Biochemist: The site on this DUF4332 domain-containing protein from Eubacterium is largely helical, with acidic side chains surrounding small hydrophobic patches. How does a minibinder cover the patches while accommodating the charges?

The target sequence is: MLRQSYDERTAAILQEFGEDGLKLAEKYGDDLARIIDNLEPTETKKAVSLINSYGDDALYLFKKGKDANEVKKIAEGGLSETRVVQKQ

The starting binder is: MSNREAVKEVIKDLEILIKAVSSRIIRIMLNVVKNWLEKAYNAGLSDKELKKVFKKSEKYLEIILRALKREEDASPEEIKALKKIINFLKKLIA

Structural biologist: Its second and third helices lie against the site, offering hydrophobic side chains flanked by basic ones. All structures and outcomes here are computed, not measured. Each candidate changes the binder and is compared with the template, the best design so far.

Biochemist: Are I28->V and Y60->T together predicted to sacrifice binding strength?

Structural biologist: Yes, a great deal. On helix 2, valine keeps isoleucine's contacts with target D7, T10 and A11. On helix 3, threonine keeps target L22 but loses E19. Elsewhere, binder R24 gains target A33, while binder M29, I63 and R66 lose target E26. Smaller side chains may unsettle the fit, but neither change can be blamed alone.

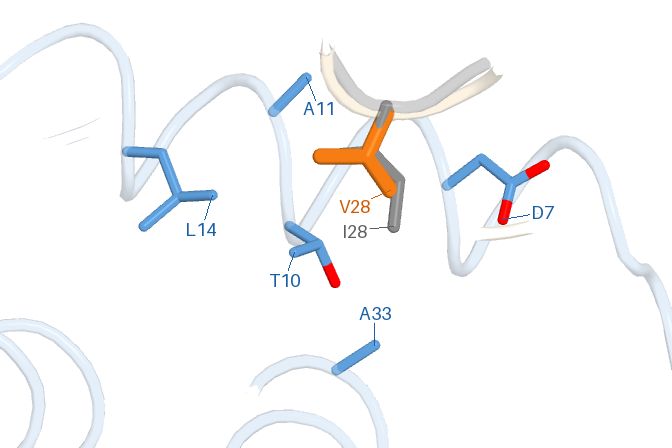
I28->V near target D7, T10 and A11, with the old side chain gray, the new one orange and target residues blue. The close-ups each come from a single predicted structure, whose polar contacts are dashed; the discussion ignores those that don't recur across predictions.

Biochemist: Does the N42->D variant show enhanced predicted affinity over the template?

Structural biologist: No, it is comparable. Neither residue at this helix 2 position makes lasting contact with the target.

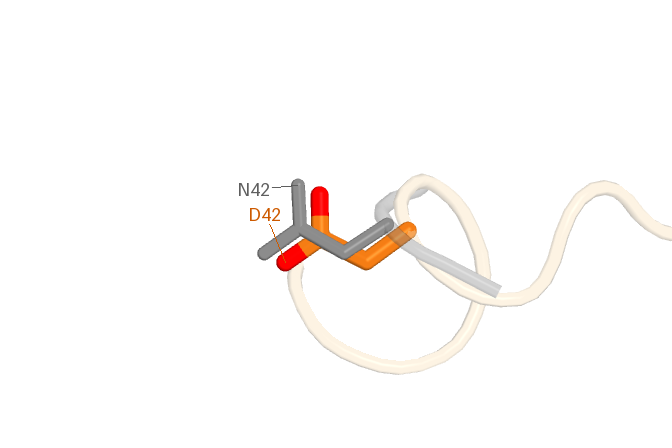
N42->D, with no target residue close enough to draw.

Biochemist: Tell me plainly whether V10->I helps or harms modelled binding.

Structural biologist: Neither, really. Both side chains sit on helix 1, off the interface, so the starting design remains the template.

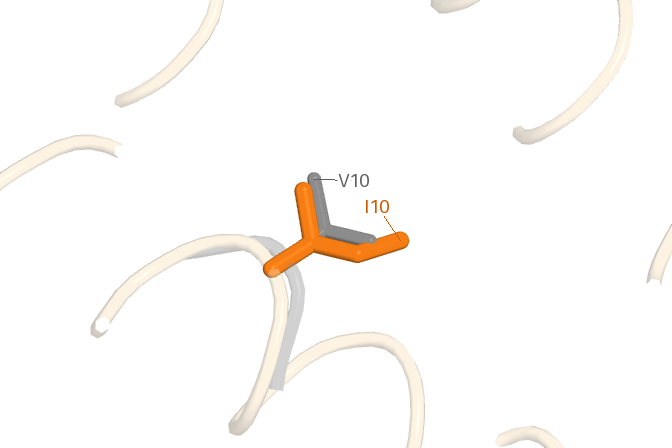
V10->I, with no target residue nearby.

Biochemist: Does W36->V sacrifice predicted strength?

Structural biologist: No, it improves. Tryptophan on helix 2 has no consistent target contact, whereas valine rests against target Q15. The compact side chain probably fits beside that glutamine more easily. This candidate becomes the template.

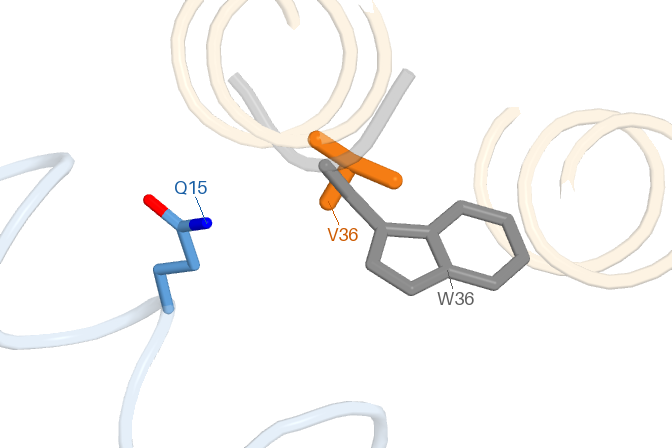
W36->V beside target Q15.

Biochemist: Is computed affinity enhanced by I28->K?

Structural biologist: No, it is greatly diminished. Isoleucine covers target D7, T10 and A11, but with lysine no reliable bound arrangement emerges. Despite the nearby aspartate, I infer that this mostly nonpolar patch accommodates a charge poorly.

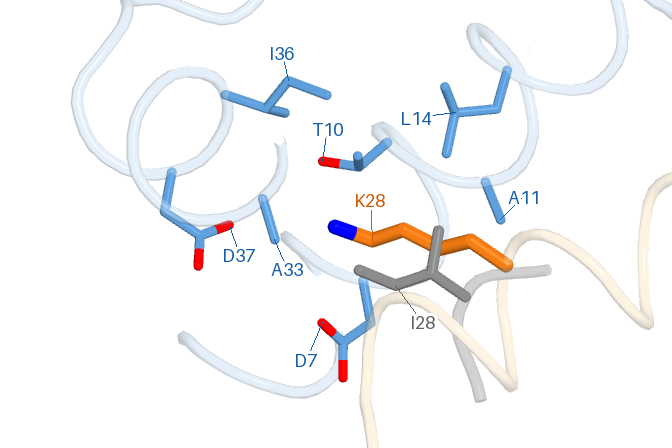
I28->K with target D7, T10, A11 and neighboring residues.

Biochemist: Does M29->L help or harm in the models?

Structural biologist: It harms badly. Methionine on helix 2 spans target L22, A25 and E26, while leucine misses E26. Target L22 also gains binder I64 and loses binder V32. Methionine's reach and flexibility seem to matter beyond simple hydrophobicity.

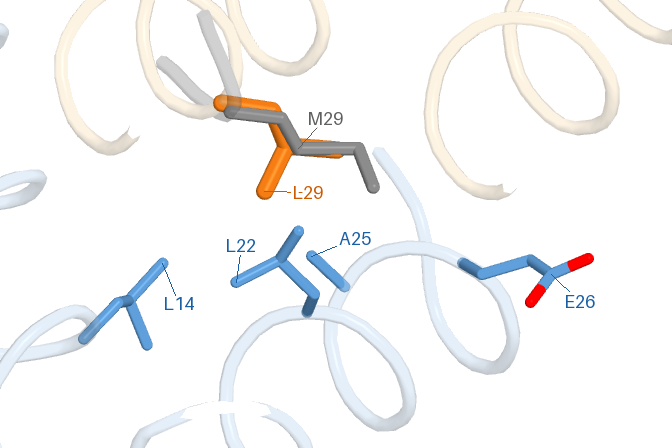
M29->L near target L22, A25 and E26.

Biochemist: Is K8->L expected to cost binding strength?

Structural biologist: No, strength is about preserved. Neither lysine nor leucine engages the target from this spot on helix 1. The template stays.

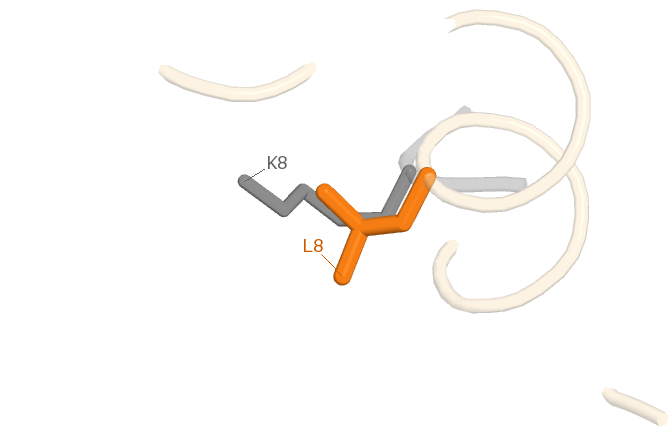
K8->L, with no target residue within drawing distance.

Biochemist: Does the candidate with M29->Q and K59->R show enhanced predicted affinity?

Structural biologist: No, far lower. Glutamine touches target L22 and A25 and hydrogen-bonds to the L22 backbone, but loses E26. On helix 3, arginine keeps lysine's salt bridge to target E19 without its packing. Losing E26 echoes the leucine result, although the paired changes leave the cause uncertain.

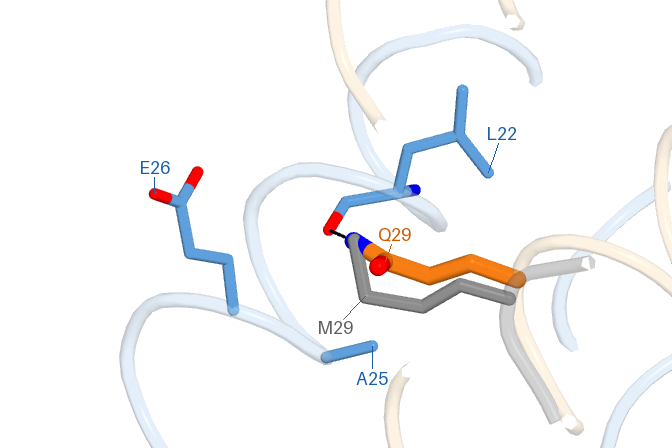
M29->Q near target L22, A25 and E26.

Biochemist: Plainly, do I25->L and I28->L help or harm predicted binding?

Structural biologist: They harm it severely. L25, on helix 2, still lies against target A25 and G29. L28 keeps target T10 but loses D7 and A11, and binder N35 loses its hydrogen bond to target Q15. Branching at position 28 may matter, though that change is not isolated.

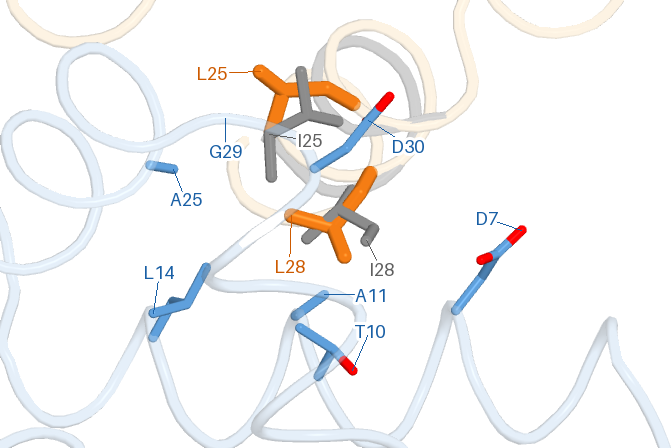
I28->L and I25->L near target D7, T10, A11, A25 and G29.

Biochemist: Do Y60->T and I63->K sacrifice modelled strength?

Structural biologist: Yes, heavily. In the template, these helix 3 residues both cover target E19 and L22, with tyrosine also reaching G18, and isoleucine K23 and E26. The candidate has no dependable docked structure. Removing so much nonpolar surface could explain that.

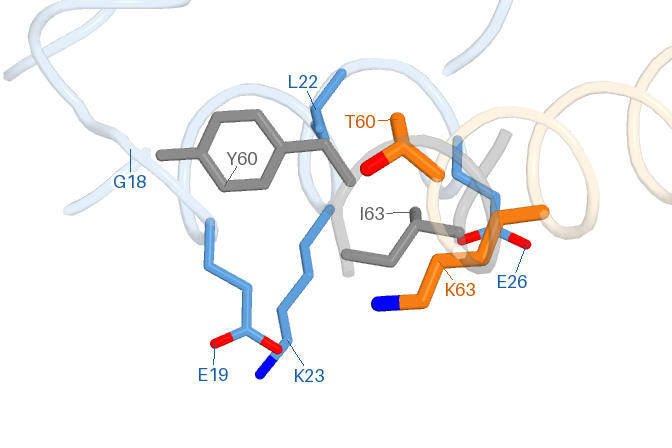
I63->K and Y60->T near target G18, E19, L22, K23 and E26.

Biochemist: Does A67->Q enhance predicted affinity?

Structural biologist: No, it is diminished. Both residues press against target E26 from helix 3, so the contacts do not explain the loss. Space may be tight there.

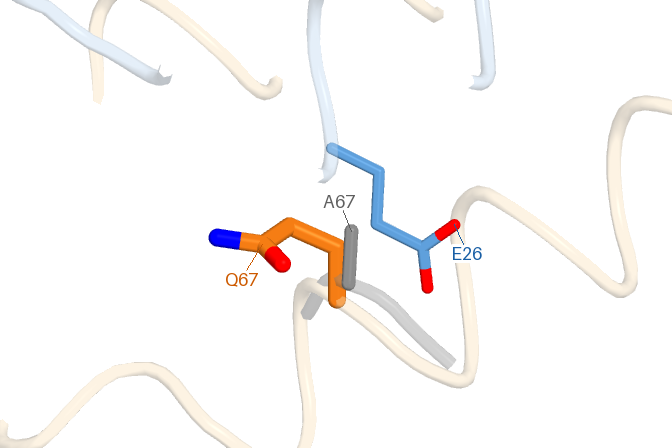
A67->Q beside target E26.

Biochemist: Tell me whether Y60->I helps or harms computed binding.

Structural biologist: It harms it greatly. Tyrosine lies across target G18, E19 and L22, whereas isoleucine leaves the binder's placement uncertain. A broad, flat ring probably suits the opening beside glycine, which would also fit the results with threonine.

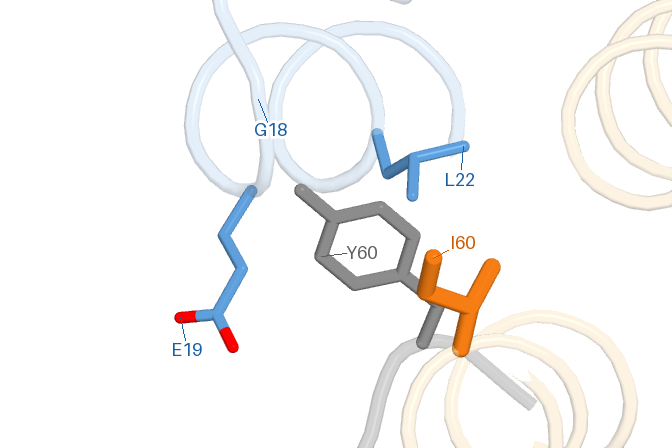
Y60->I near target G18, E19 and L22.

Biochemist: Do R24->Y and K59->A give up predicted strength?

Structural biologist: Yes, much of it. Arginine on helix 2 forms salt bridges with target D7 and D37. Tyrosine instead touches target A33 and D37, hydrogen-bonding to the latter. Alanine drops lysine's packing and salt bridge with target E19, and binder N35 loses its bond to target Q15. Lost charge pairing is a plausible cause, but I cannot apportion it.

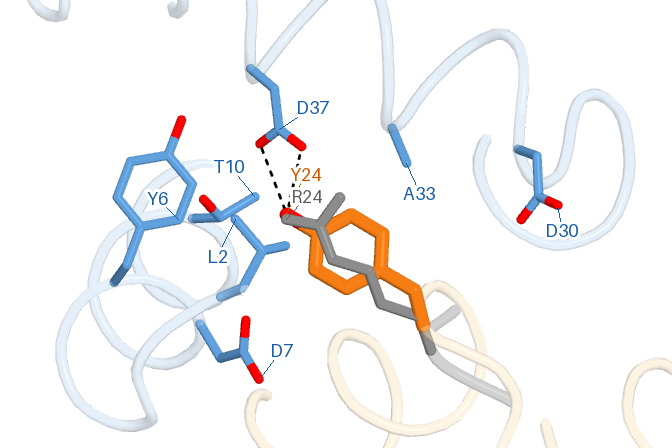
R24->Y near target D7, A33 and D37.

Biochemist: Does the K39->Q and R70->K variant show enhanced modelled affinity?

Structural biologist: Yes, enhanced. On helix 2, glutamine hydrogen-bonds to target Q15, where lysine had no stable contact. On helix 3, lysine preserves arginine's salt bridge to target E26. The new amide pairing is a tempting explanation, but neither change is tested alone. Both enter the template.

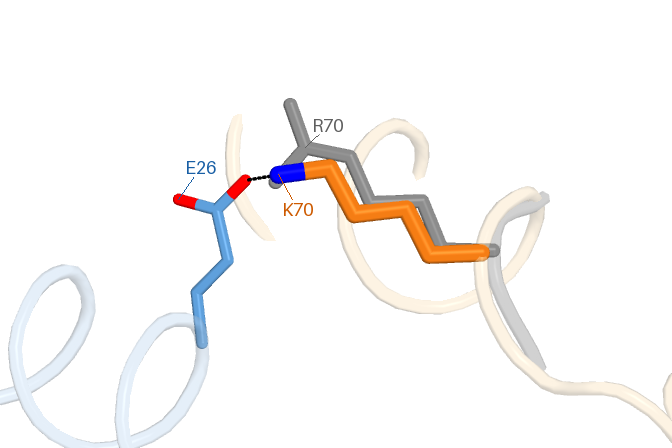
R70->K beside target E26.

Biochemist: Do N35->D and I63->K help or harm, going by the predictions?

Structural biologist: They do serious harm. In this template, asparagine on helix 2 only grazes target A11, A12 and Q15, while isoleucine covers target E19, L22 and K23. With both replaced, no convincing complex forms. Aspartate adds negative charge near an acidic surface, and lysine may fit poorly over L22. Lysine at 63 never appears alone, so its share is unknown.

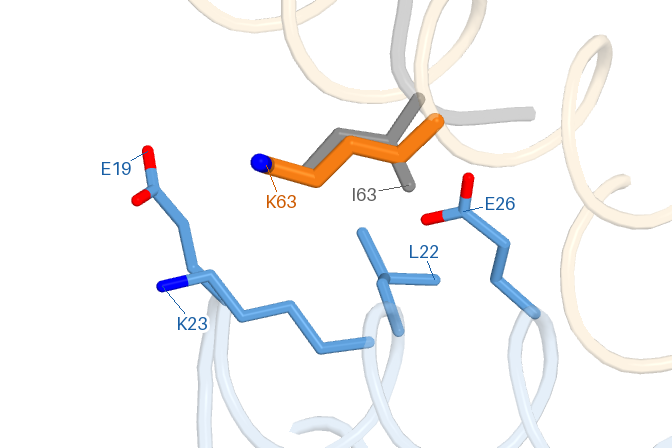
I63->K near target E19, L22, K23 and E26.

Biochemist: Does N31->M sacrifice computed binding strength?

Structural biologist: No, strength improves. Asparagine on helix 2 just brushes target A11, whereas methionine lies along target D7 and E8. Even acidic residues have nonpolar carbons that a longer hydrophobic side chain can cover, which may explain the gain. The template takes this change.

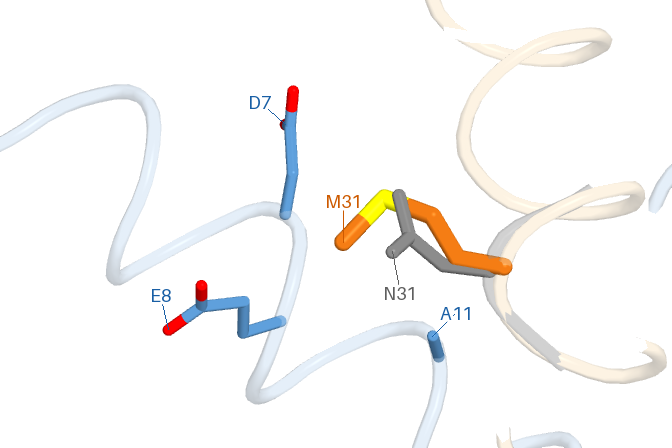
N31->M near target D7, E8 and A11.

Biochemist: Does M31->L enhance predicted affinity over that template?

Structural biologist: No, it is comparable. Leucine keeps target D7 and loses E8, suggesting that the E8 contact is dispensable. Methionine stays.

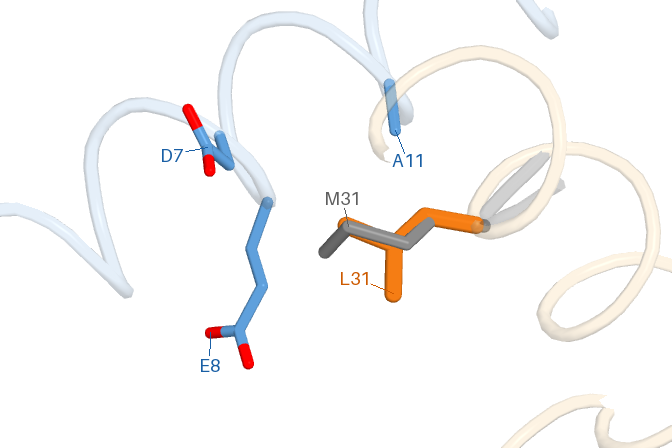
M31->L near target D7, E8 and A11.

Biochemist: Which design is best overall?

Structural biologist: The one carrying N31->M, W36->V, K39->Q and R70->K. It is predicted to bind far better than the starting design, with a confidently modelled interface.

Its sequence is: MSNREAVKEVIKDLEILIKAVSSRIIRIMLMVVKNVLEQAYNAGLSDKELKKVFKKSEKYLEIILRALKKEEDASPEEIKALKKIINFLKKLIA

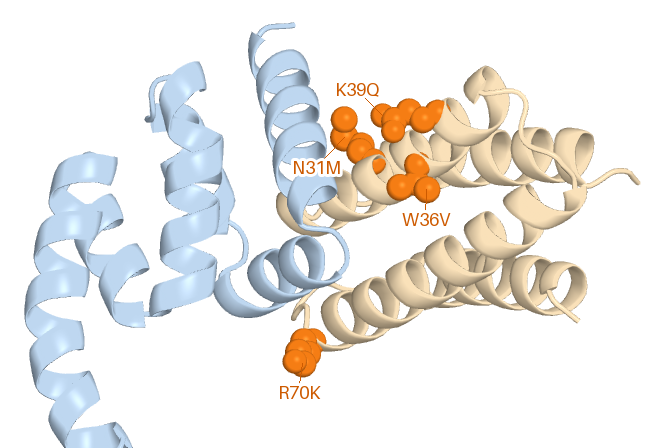
The final complex, with the target pale blue, the binder pale orange and side chains that differ from the start as orange spheres.

Biochemist: So what does this target want from a binder?

Structural biologist: The predictions favor a closely fitted hydrophobic center: isoleucine at binder position 28 over target T10 and A11, methionine at 29 across target L22, A25 and E26, and tyrosine at 60 over target G18, E19 and L22. Binder I25, V32 and I63 complete that surface, and methionine or leucine at 31 extends it along target D7.

Around target Q15, they favor compact valine at binder position 36, with the amides of N35 and Q39 supplying hydrogen bonds. At the rim, the best model pairs binder R24 with target D7 and D37, binder R27 with D7, and binder R66 and K70 with target E26, while binder K59 rests against target E19.

They argue against putting charge into the hydrophobic center, replacing the ring at 60 with a smaller branched side chain, or enlarging alanine 67 to glutamine. Even a conservative swap, such as leucine at 29, can be costly, whereas the changes at binder positions 8, 10 and 42, away from the target, make little predicted difference.